The surface this nanobody covers is a stretch of β-strands and adjoining loops on a PaaI family thioesterase from Halobacteriales. It is rich in arginine and glutamate, with smaller, uncharged side chains lying between them. Every structure and every effect on binding described here is computed, and none is measured.

Target sequence: MTDANHEFLASHDHLRDLGIELEAQDEGRVRATLAHRDRLTNPGTDSIQGGVVATLLDHAAGAALRTTLEDPLSTPHASTDLNVSYLRPADDDLTAEATVLRVGGSMGVVRVAVTAGKGADERVVAEGRVTLHISRG

Starting nanobody: QVQLQESGGGLVQAGGSLRLSCTTSGFTGIILIISWFRQAPGEEREFVGRILLSMWSTRYADSVKGRFTISRDNAKNTFYLQMNSLKTEDTAVYYCAALITDNDGYYWGQGTQVTVSS

Predicted starting complex, target first:
């Protein structure tokens, strides 16, 4: 069994440049991380830019979908809708938790929550839903 | 005003089980996270586990993973920490805490003592 999510991440320079990593995966669920760095923040703040948060969220959704596909590296799939609600400043290391809500023949729906920090400092900074198209031939 | 009340602590033999409860009341916002922490004498407060309600997702410290389980009673605003295969190292005061949209920080309960005898 090939680990499609690690191969996907290895082949995508911009995700590695952002520091996105895969922390855990199971069927239909993924946890991905992004370490806080000053270069990722809005000028004059400690808050990671909203577009970077969205990139992490979208990556986690795709990764969760891939865990449900029989041959994910050979099955074309792409996000068709990305909906993100930004709830609080993303001012610490980020964790995205993604859960597949539905996988059909041509589409998947994934829910994602993004938290910043750990333990007593943990905050929910974004929640989103991603719809993906799946081309099964 | 927000109140969190832990209950269910007590004395238990090693290898045994105990279920803690956390009842929440008095809040005007939405509960985002319910967490359990513990503190042994002379130690810093230690994360035990939490549930992220929007995802119904649990996370546990490595020291309790596989032995402790967080759950909720949707009808009662009550959250549980089921503690199985208890060890003497689990002896501590256990706190529940809530992150609610009406505050930037966590609300904390007063704690309940769990003592595991060998």
């Amino acid at each position: 069994m090939t680990d499609a999510n690690h191969e996907f991440l290895a082949s995508h320079d911009h995700l590695r440049d952002l520091g996105i990593e895969l922390e855990a995966q199971d069927e239909g669920r993924v946890r991905a991380t992004l370490a806080h760095r000053d270069r990722l923040t809005n000028p004059g703040t400690d808050s990671i830019q909203g577009g970077v948060v969205a990139t992490l969220l979208d990556h986690a959704a795709g990764a969760a979908l891939r865990t449900t596909l029989e041959d994910p590296l050979s099955t074309p799939h792409a996000s068709t809708d990305l909906n993100v609600s930004y709830l609080r400043p993303a001012d610490d290391d980020l964790t995205a938790e993604a859960t597949v809500l539905r996988v059909g023949g041509s589409m998947g729906v994934v829910r994602v929550a993004v938290t910043a920090g750990k333990g007593a400092d943990e905050r929910v900074v974004a929640e989103g839903r991603v719809t993906l198209h799946i081309s099964r031939g | 005003q927000v109140q969190l009340q832990e209950s269910g602590g007590g004395l238990v033999q090693a290898g045994g089980s105990l279920r803690l409860s956390c009842t929440t009341s008095g809040f005007t916002g939405i509960i985002l996270i319910i967490s359990w922490f513990r503190q042994a004498p002379g130690e810093e407060r230690e994360f035990v586990g939490r549930i992220l309600l929007s995802m119904w997702s649990t996370r546990y410290a490595d020291s309790v993973k596989g032995r402790f389980t967080i759950s909720r009673d949707n009808a009662k605003n009550t959250f549980y920490l089921q503690m199985n295969s208890l060890k003497t190292e689990d002896t501590a005061v256990y706190y529940c805490a809530a992150l609610i949209t009406d505050n930037d920080g966590y609300y904390w309960g007063q704690g309940t003592q769990v003592t595991v005898s060998s």

Residues are numbered sequentially along each chain, without an antibody scheme. In the starting model, CDR2 lies against the target's strands, CDR1 meets target Glu122 and Val124, and CDR3 reaches target Arg88 and Arg123. Framework aromatics cover the target loop at Gly119 and Ala120. Each mutant carries one substitution in the binder and is compared with the current lead, the best design so far.

I hope you don't mind my asking, but does Ile33 to Met reduce how well the binder holds onto the target? No, the predicted hold is about the same. In CDR1, Ile33 rests against target Glu122 and Val124, whereas methionine keeps only Glu122. Other contacts shift in both directions: binder Leu32 gains target Leu87, for example, while binder Asp104 loses its salt bridge to target Arg88. These changes may offset one another, and Ile33 stays.

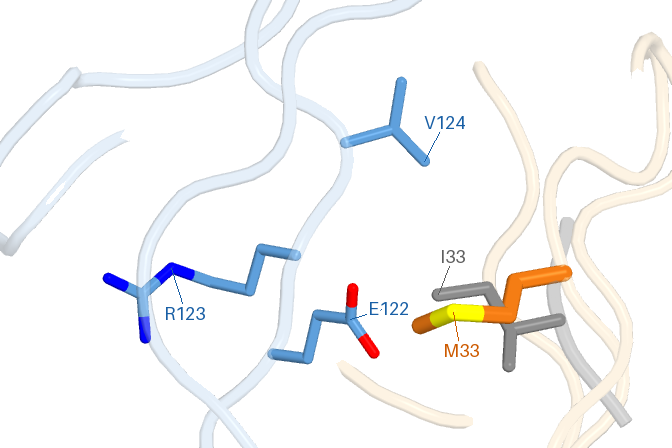
Ile33 to Met, with the old side chain in gray, the new one in orange, and target Glu122, Arg123 and Val124 in blue. Each close-up shows one of several predicted models, with close polar atoms joined by dashes; the discussion ignores those that don't recur across predictions.

Does Asn103 to Arg sacrifice binding strength? Yes, predicted strength falls. Asn103 in CDR3 only grazes target Arg88, and the mutant cannot be placed reliably on the target. Repulsion between neighboring arginines is a plausible cause, and the substitution is dropped.

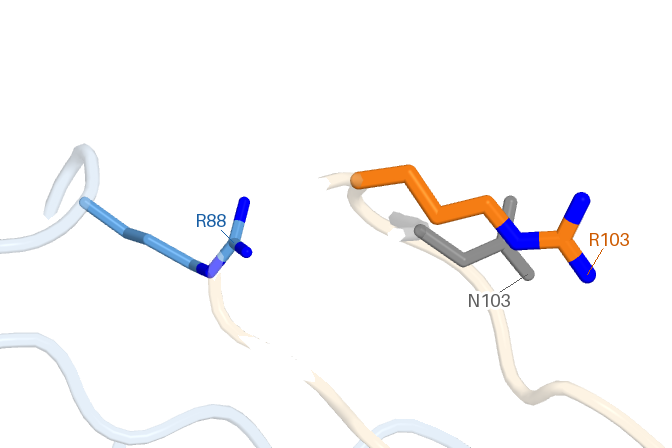
Asn103 to Arg beside target Arg88.

Does Met55 to Val disrupt the binder's association with the target? No, association is predicted to improve. Met55 in CDR2 lies on target Arg111, Val112 and Ala113. Valine keeps these contacts, adds target Glu97 and makes backbone hydrogen bonds to target Arg29 and Thr99. Binder Trp56 also gains a backbone bond to Arg29 and binder Leu52 reaches Ala113, although framework Trp108 leaves target Ala120. The shorter side chain probably lets the loop settle closer to the strands. This mutant becomes the current lead.

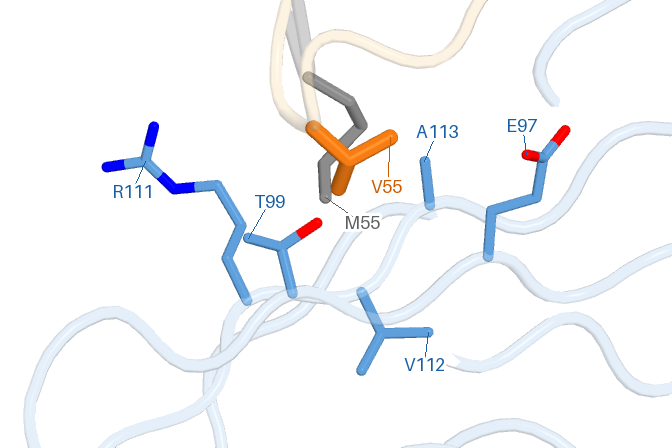
Met55 to Val among target Glu97, Thr99, Arg111, Val112 and Ala113.

If you tried Ile100 to Ala in the binder, what outcome would you anticipate? The prediction is an improvement. This CDR3 position makes a backbone hydrogen bond to target Arg88 with either side chain, and binder Asp104 loses its salt bridge to that arginine. The contacts do not explain the gain, but Ala100 is carried forward.

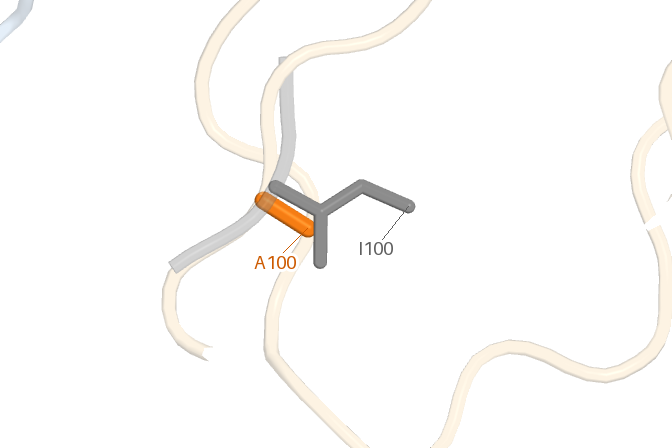
Ile100 to Ala, with no target residue close enough to be drawn.

Should I expect Leu32 to Ile to boost binding? No, expect a steep decline. Leu32 in CDR1 sits against the hydrophobic side chains of target Leu87 and Val124, while the mutant has no dependable modelled position. Isoleucine is the same size but branches nearer the backbone, which suggests that shape matters here. The current lead keeps leucine.

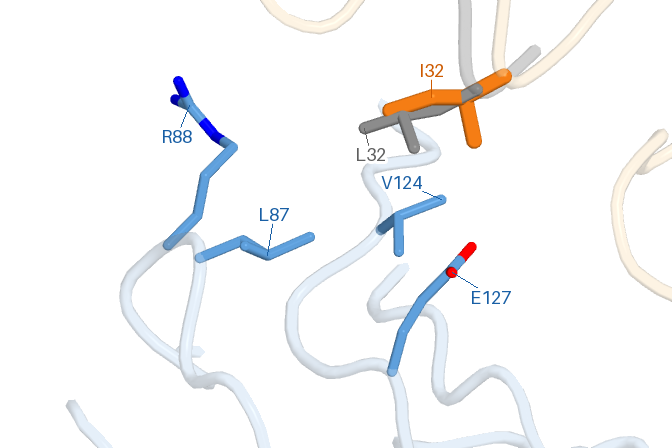
Leu32 to Ile near target Leu87, Arg88, Val124 and Glu127.

Is Leu52 to Phe harmful or helpful to the complex? It is predicted to be very harmful. Leu52 in CDR2 touches target Thr115, and with phenylalanine the arrangement of the partners becomes uncertain. A rigid ring may be too bulky where CDR2 approaches the strands, so Leu52 remains.

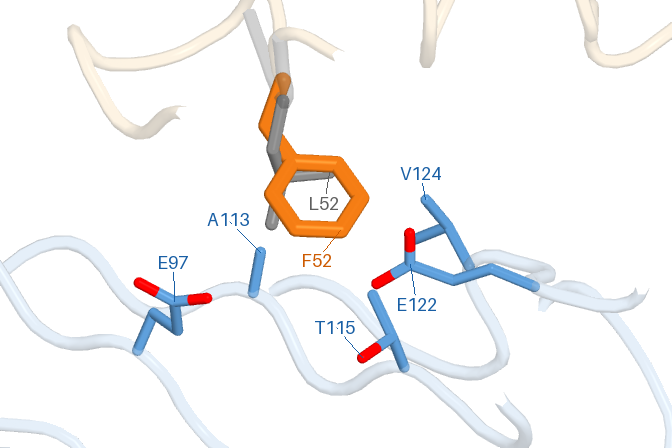
Leu52 to Phe, laid onto the earlier design's pose, with target Glu97, Ala113, Thr115, Glu122 and Val124.

May I ask whether Asn103 to His loosens the binder's hold? No, the computed hold is essentially unaffected. In the current lead, Asn103 makes a backbone hydrogen bond to target Arg88. Histidine preserves it, and binder Asp104 regains its salt bridge to the same residue. Histidine is mostly uncharged at neutral pH, which may be why it is tolerated where arginine is not. With no clear gain, Asn103 is kept.

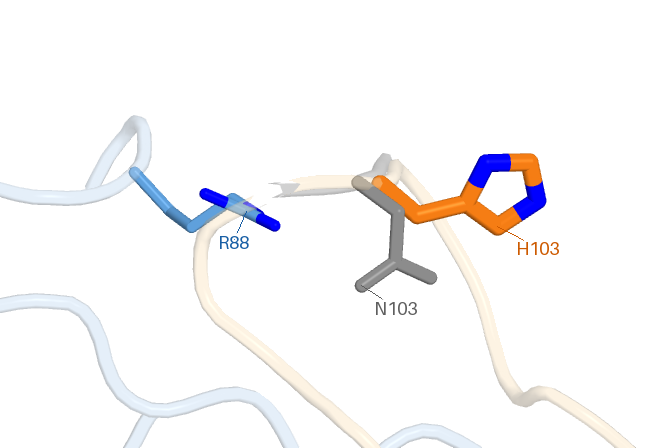
Asn103 to His beside target Arg88.

Does Arg50 to Gln sacrifice binding strength? Yes, a great deal of predicted strength is lost. Arg50 in CDR2 forms salt bridges with target Glu97 and Glu122 and also leans against Glu122, linking a strand to a loop. Glutamine is shorter and neutral, so it presumably cannot do the same, and the mutant yields no trustworthy model of the complex. Arg50 stays.

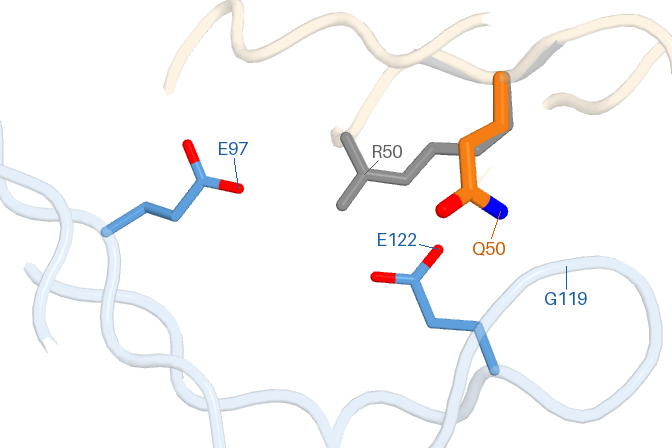
Arg50 to Gln, laid onto the earlier design's pose, with target Glu97, Gly119 and Glu122.

Does Ile33 to Val disrupt association with the target? No, modelled association hardly changes. The smaller valine gives up isoleucine's packing against target Glu122 and only brushes Val124, while the salt bridge from binder Asp104 to target Arg88 returns. Taken with the methionine mutant, this suggests that position 33 accepts several hydrophobic shapes. The current lead is unchanged.

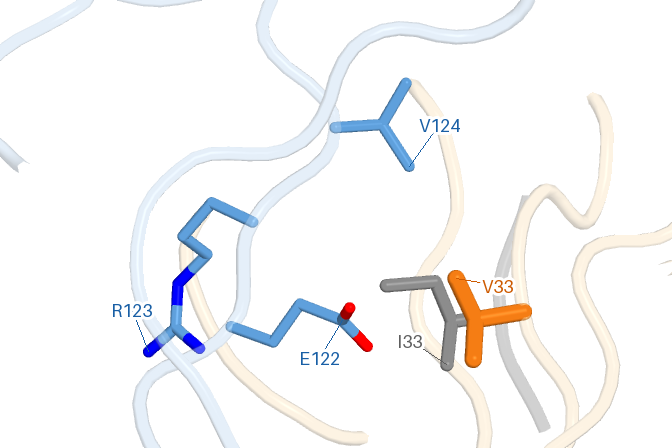
Ile33 to Val near target Glu122, Arg123 and Val124.

What would you anticipate for binding if you tried Arg50 to Glu? A large decline is predicted. The substitution puts a negative charge where arginine pairs with target Glu97 and Glu122, and no reliable bound arrangement emerges. Repulsion is likely, but since neutral glutamine also fares badly, losing the arginine may be damaging enough by itself. The mutant is set aside.

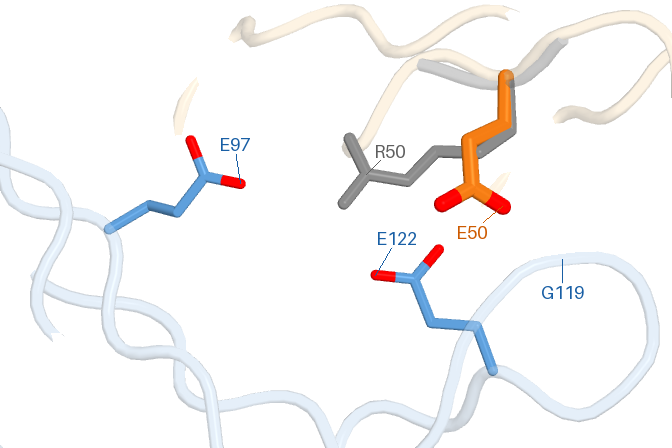
Arg50 to Glu, laid onto the earlier design's pose, with target Glu97, Gly119 and Glu122.

Should I expect Leu99 to Tyr to boost binding? Yes, a boost is predicted. In the current lead, Leu99 of CDR3 rests on target Arg88. Tyrosine adds a hydrogen bond to it and extends the packing to target Arg123 and Val124, as might be expected of a broad ring with a polar tip among arginines. Elsewhere, binder Asp104 recovers its salt bridge to Arg88 as binder Ala100 loses its backbone bond, framework Phe37 replaces Phe47 on target Gly119, and binder Ser57 presses against target Glu97. This mutant becomes the current lead.

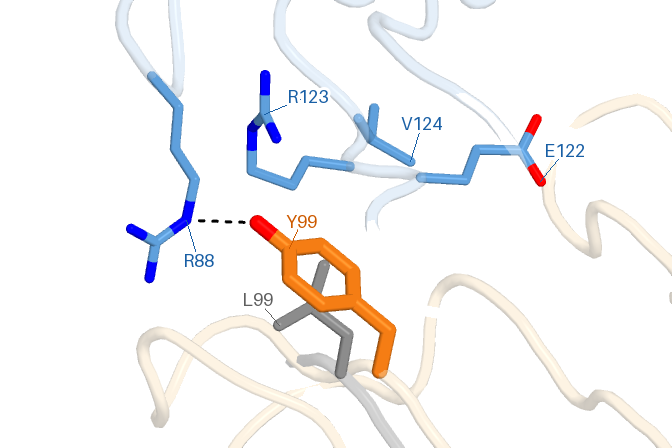
Leu99 to Tyr among target Arg88, Glu122, Arg123 and Val124.

Is Tyr106 to Ser harmful or helpful to the complex? Harmful, according to the prediction. Tyr106 in CDR3 covers target Ala120 and Glu122 and hydrogen bonds to the backbone of Glu122. Serine retains only a glancing contact with Ala120. It too has a hydroxyl, but apparently lacks the reach and surface to engage this loop. Tyr106 is retained.

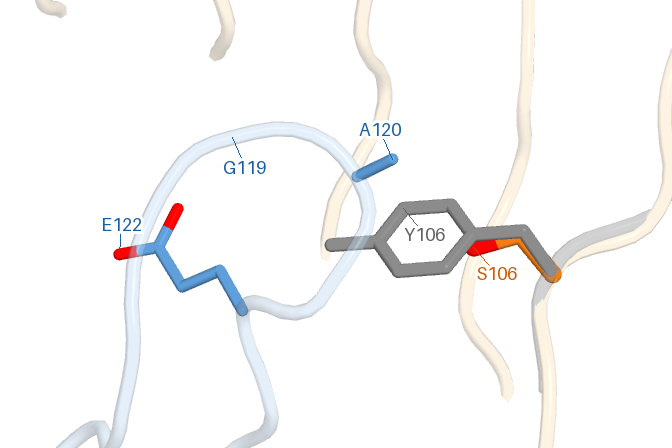
Tyr106 to Ser beside target Gly119, Ala120 and Glu122.

If you don't mind the question, does Val55 to Ser weaken the binder's hold? Yes, the predicted hold is greatly reduced. Val55 combines packing on target Arg111, Val112 and Ala113 with backbone hydrogen bonds to target Arg29 and Thr99, whereas the serine mutant cannot be positioned with any assurance. Being small is evidently not enough, and the site probably needs nonpolar surface too. Valine stays.

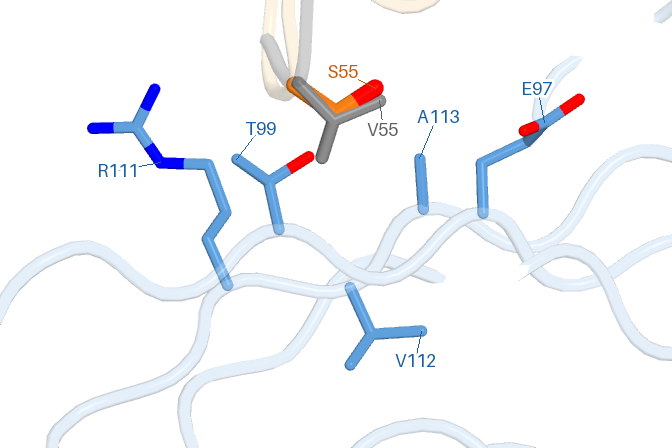
Val55 to Ser among target Glu97, Thr99, Arg111, Val112 and Ala113.

Does Arg59 to Leu sacrifice binding strength? No, computed strength is roughly preserved. Arg59 in CDR2 forms a salt bridge with target Glu23 but also lies against the like-charged target Arg31. Leucine loses the bridge and scarcely reaches Arg31. Removing an attraction and a repulsion together may leave little net effect, and the current lead keeps Arg59.

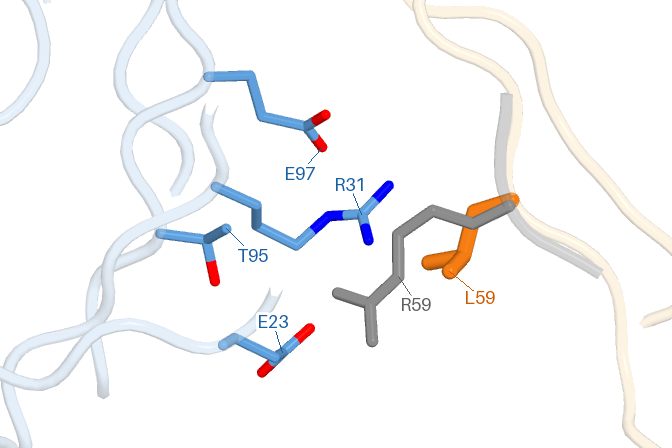
Arg59 to Leu near target Glu23, Arg31, Thr95 and Glu97.

Does Val55 to Met disrupt association with the target? Yes, predicted association weakens. Restoring methionine keeps valine's packing partners and adds target Glu97, Ala98 and Thr99, but the backbone hydrogen bond to Thr99 disappears. Binder Leu52 also loses target Glu97 and Ala113, and binder Ser54 loses its hydrogen bond to target Glu127. The longer side chain seems to gain its contacts at its neighbors' expense, so Val55 remains.

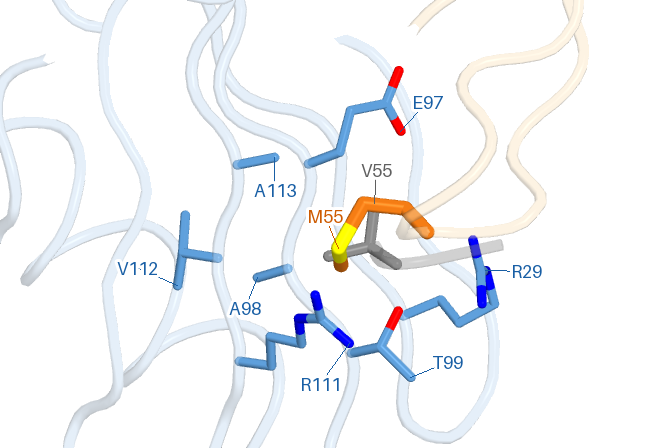
Val55 to Met among target Arg29, Glu97, Ala98, Thr99, Arg111, Val112 and Ala113.

If you tried Leu32 to Ile with Tyr99 now in place, what would you anticipate? A large decline is again predicted. Both side chains touch target Val124, but in the mutant binder Ile33 loses Val124 and binder Leu52 loses target Glu97. These modest changes do not fully account for so large an effect. Leu32 is kept.

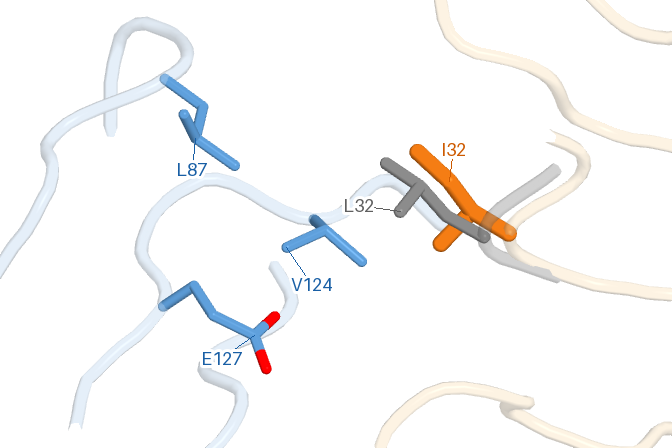
Leu32 to Ile near target Leu87, Val124 and Glu127.

Should I expect Trp56 to Tyr to boost binding? No, expect essentially no change. Both residues make a backbone hydrogen bond from CDR2 to target Arg29, which probably depends little on which ring is attached. Framework Phe47 regains target Gly119 with no clear benefit, and Trp56 stays.

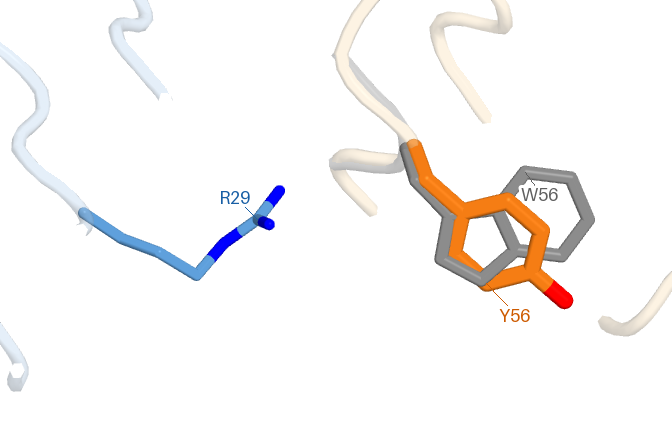
Trp56 to Tyr beside target Arg29.

Is Leu32 to Val harmful or helpful to the complex? The prediction is that it does severe harm. Valine contacts target Val124 just as leucine does, so the contacts offer no explanation. Both valine and isoleucine branch at the β-carbon, which may be awkward for this part of CDR1. The current lead stands.

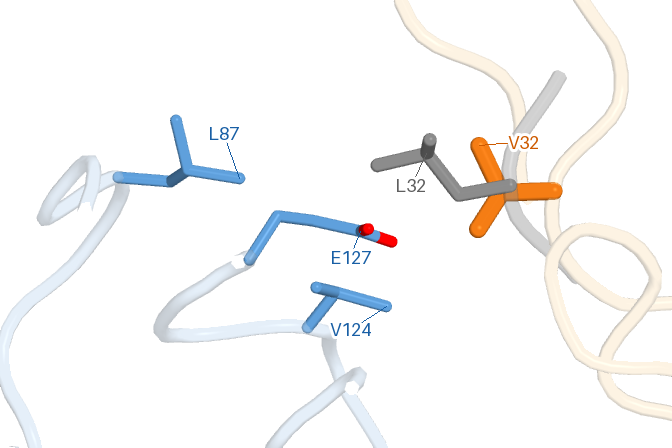
Leu32 to Val near target Leu87, Val124 and Glu127.

The best design overall carries Met55 to Val, Ile100 to Ala and Leu99 to Tyr. Its predicted binding is far better than that of the start, and its interface is modelled with confidence.

Final nanobody: QVQLQESGGGLVQAGGSLRLSCTTSGFTGIILIISWFRQAPGEEREFVGRILLSVWSTRYADSVKGRFTISRDNAKNTFYLQMNSLKTEDTAVYYCAAYATDNDGYYWGQGTQVTVSS

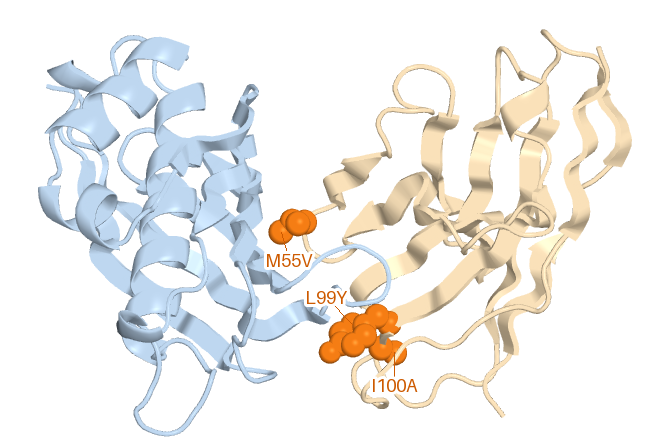
The whole final complex, with the target in pale blue, the binder in pale orange and the side chains that differ from the start as orange spheres.

Against this target, the predictions favor a CDR2 that fits closely on the strands. That means Arg50 to pair with target Glu97 and Glu122, leucine rather than phenylalanine at 52, and a compact, nonpolar valine at 55 that allows backbone hydrogen bonds to target Arg29 and Thr99. In CDR1 they favor Leu32 against target Val124. In CDR3 they favor Tyr99 across target Arg88, Arg123 and Val124, Tyr106 on the target loop at Ala120 and Glu122, and alanine over isoleucine at 100.

Binder positions 33, 56 and 59 tolerate the alternatives tried, and the salt bridge from binder Asp104 comes and goes without tracking the outcome. What the predictions disfavor in the binder is a neutral or acidic replacement for Arg50, β-branching at 32, a long or polar side chain at 55, arginine at 103, and loss of the ring at 106.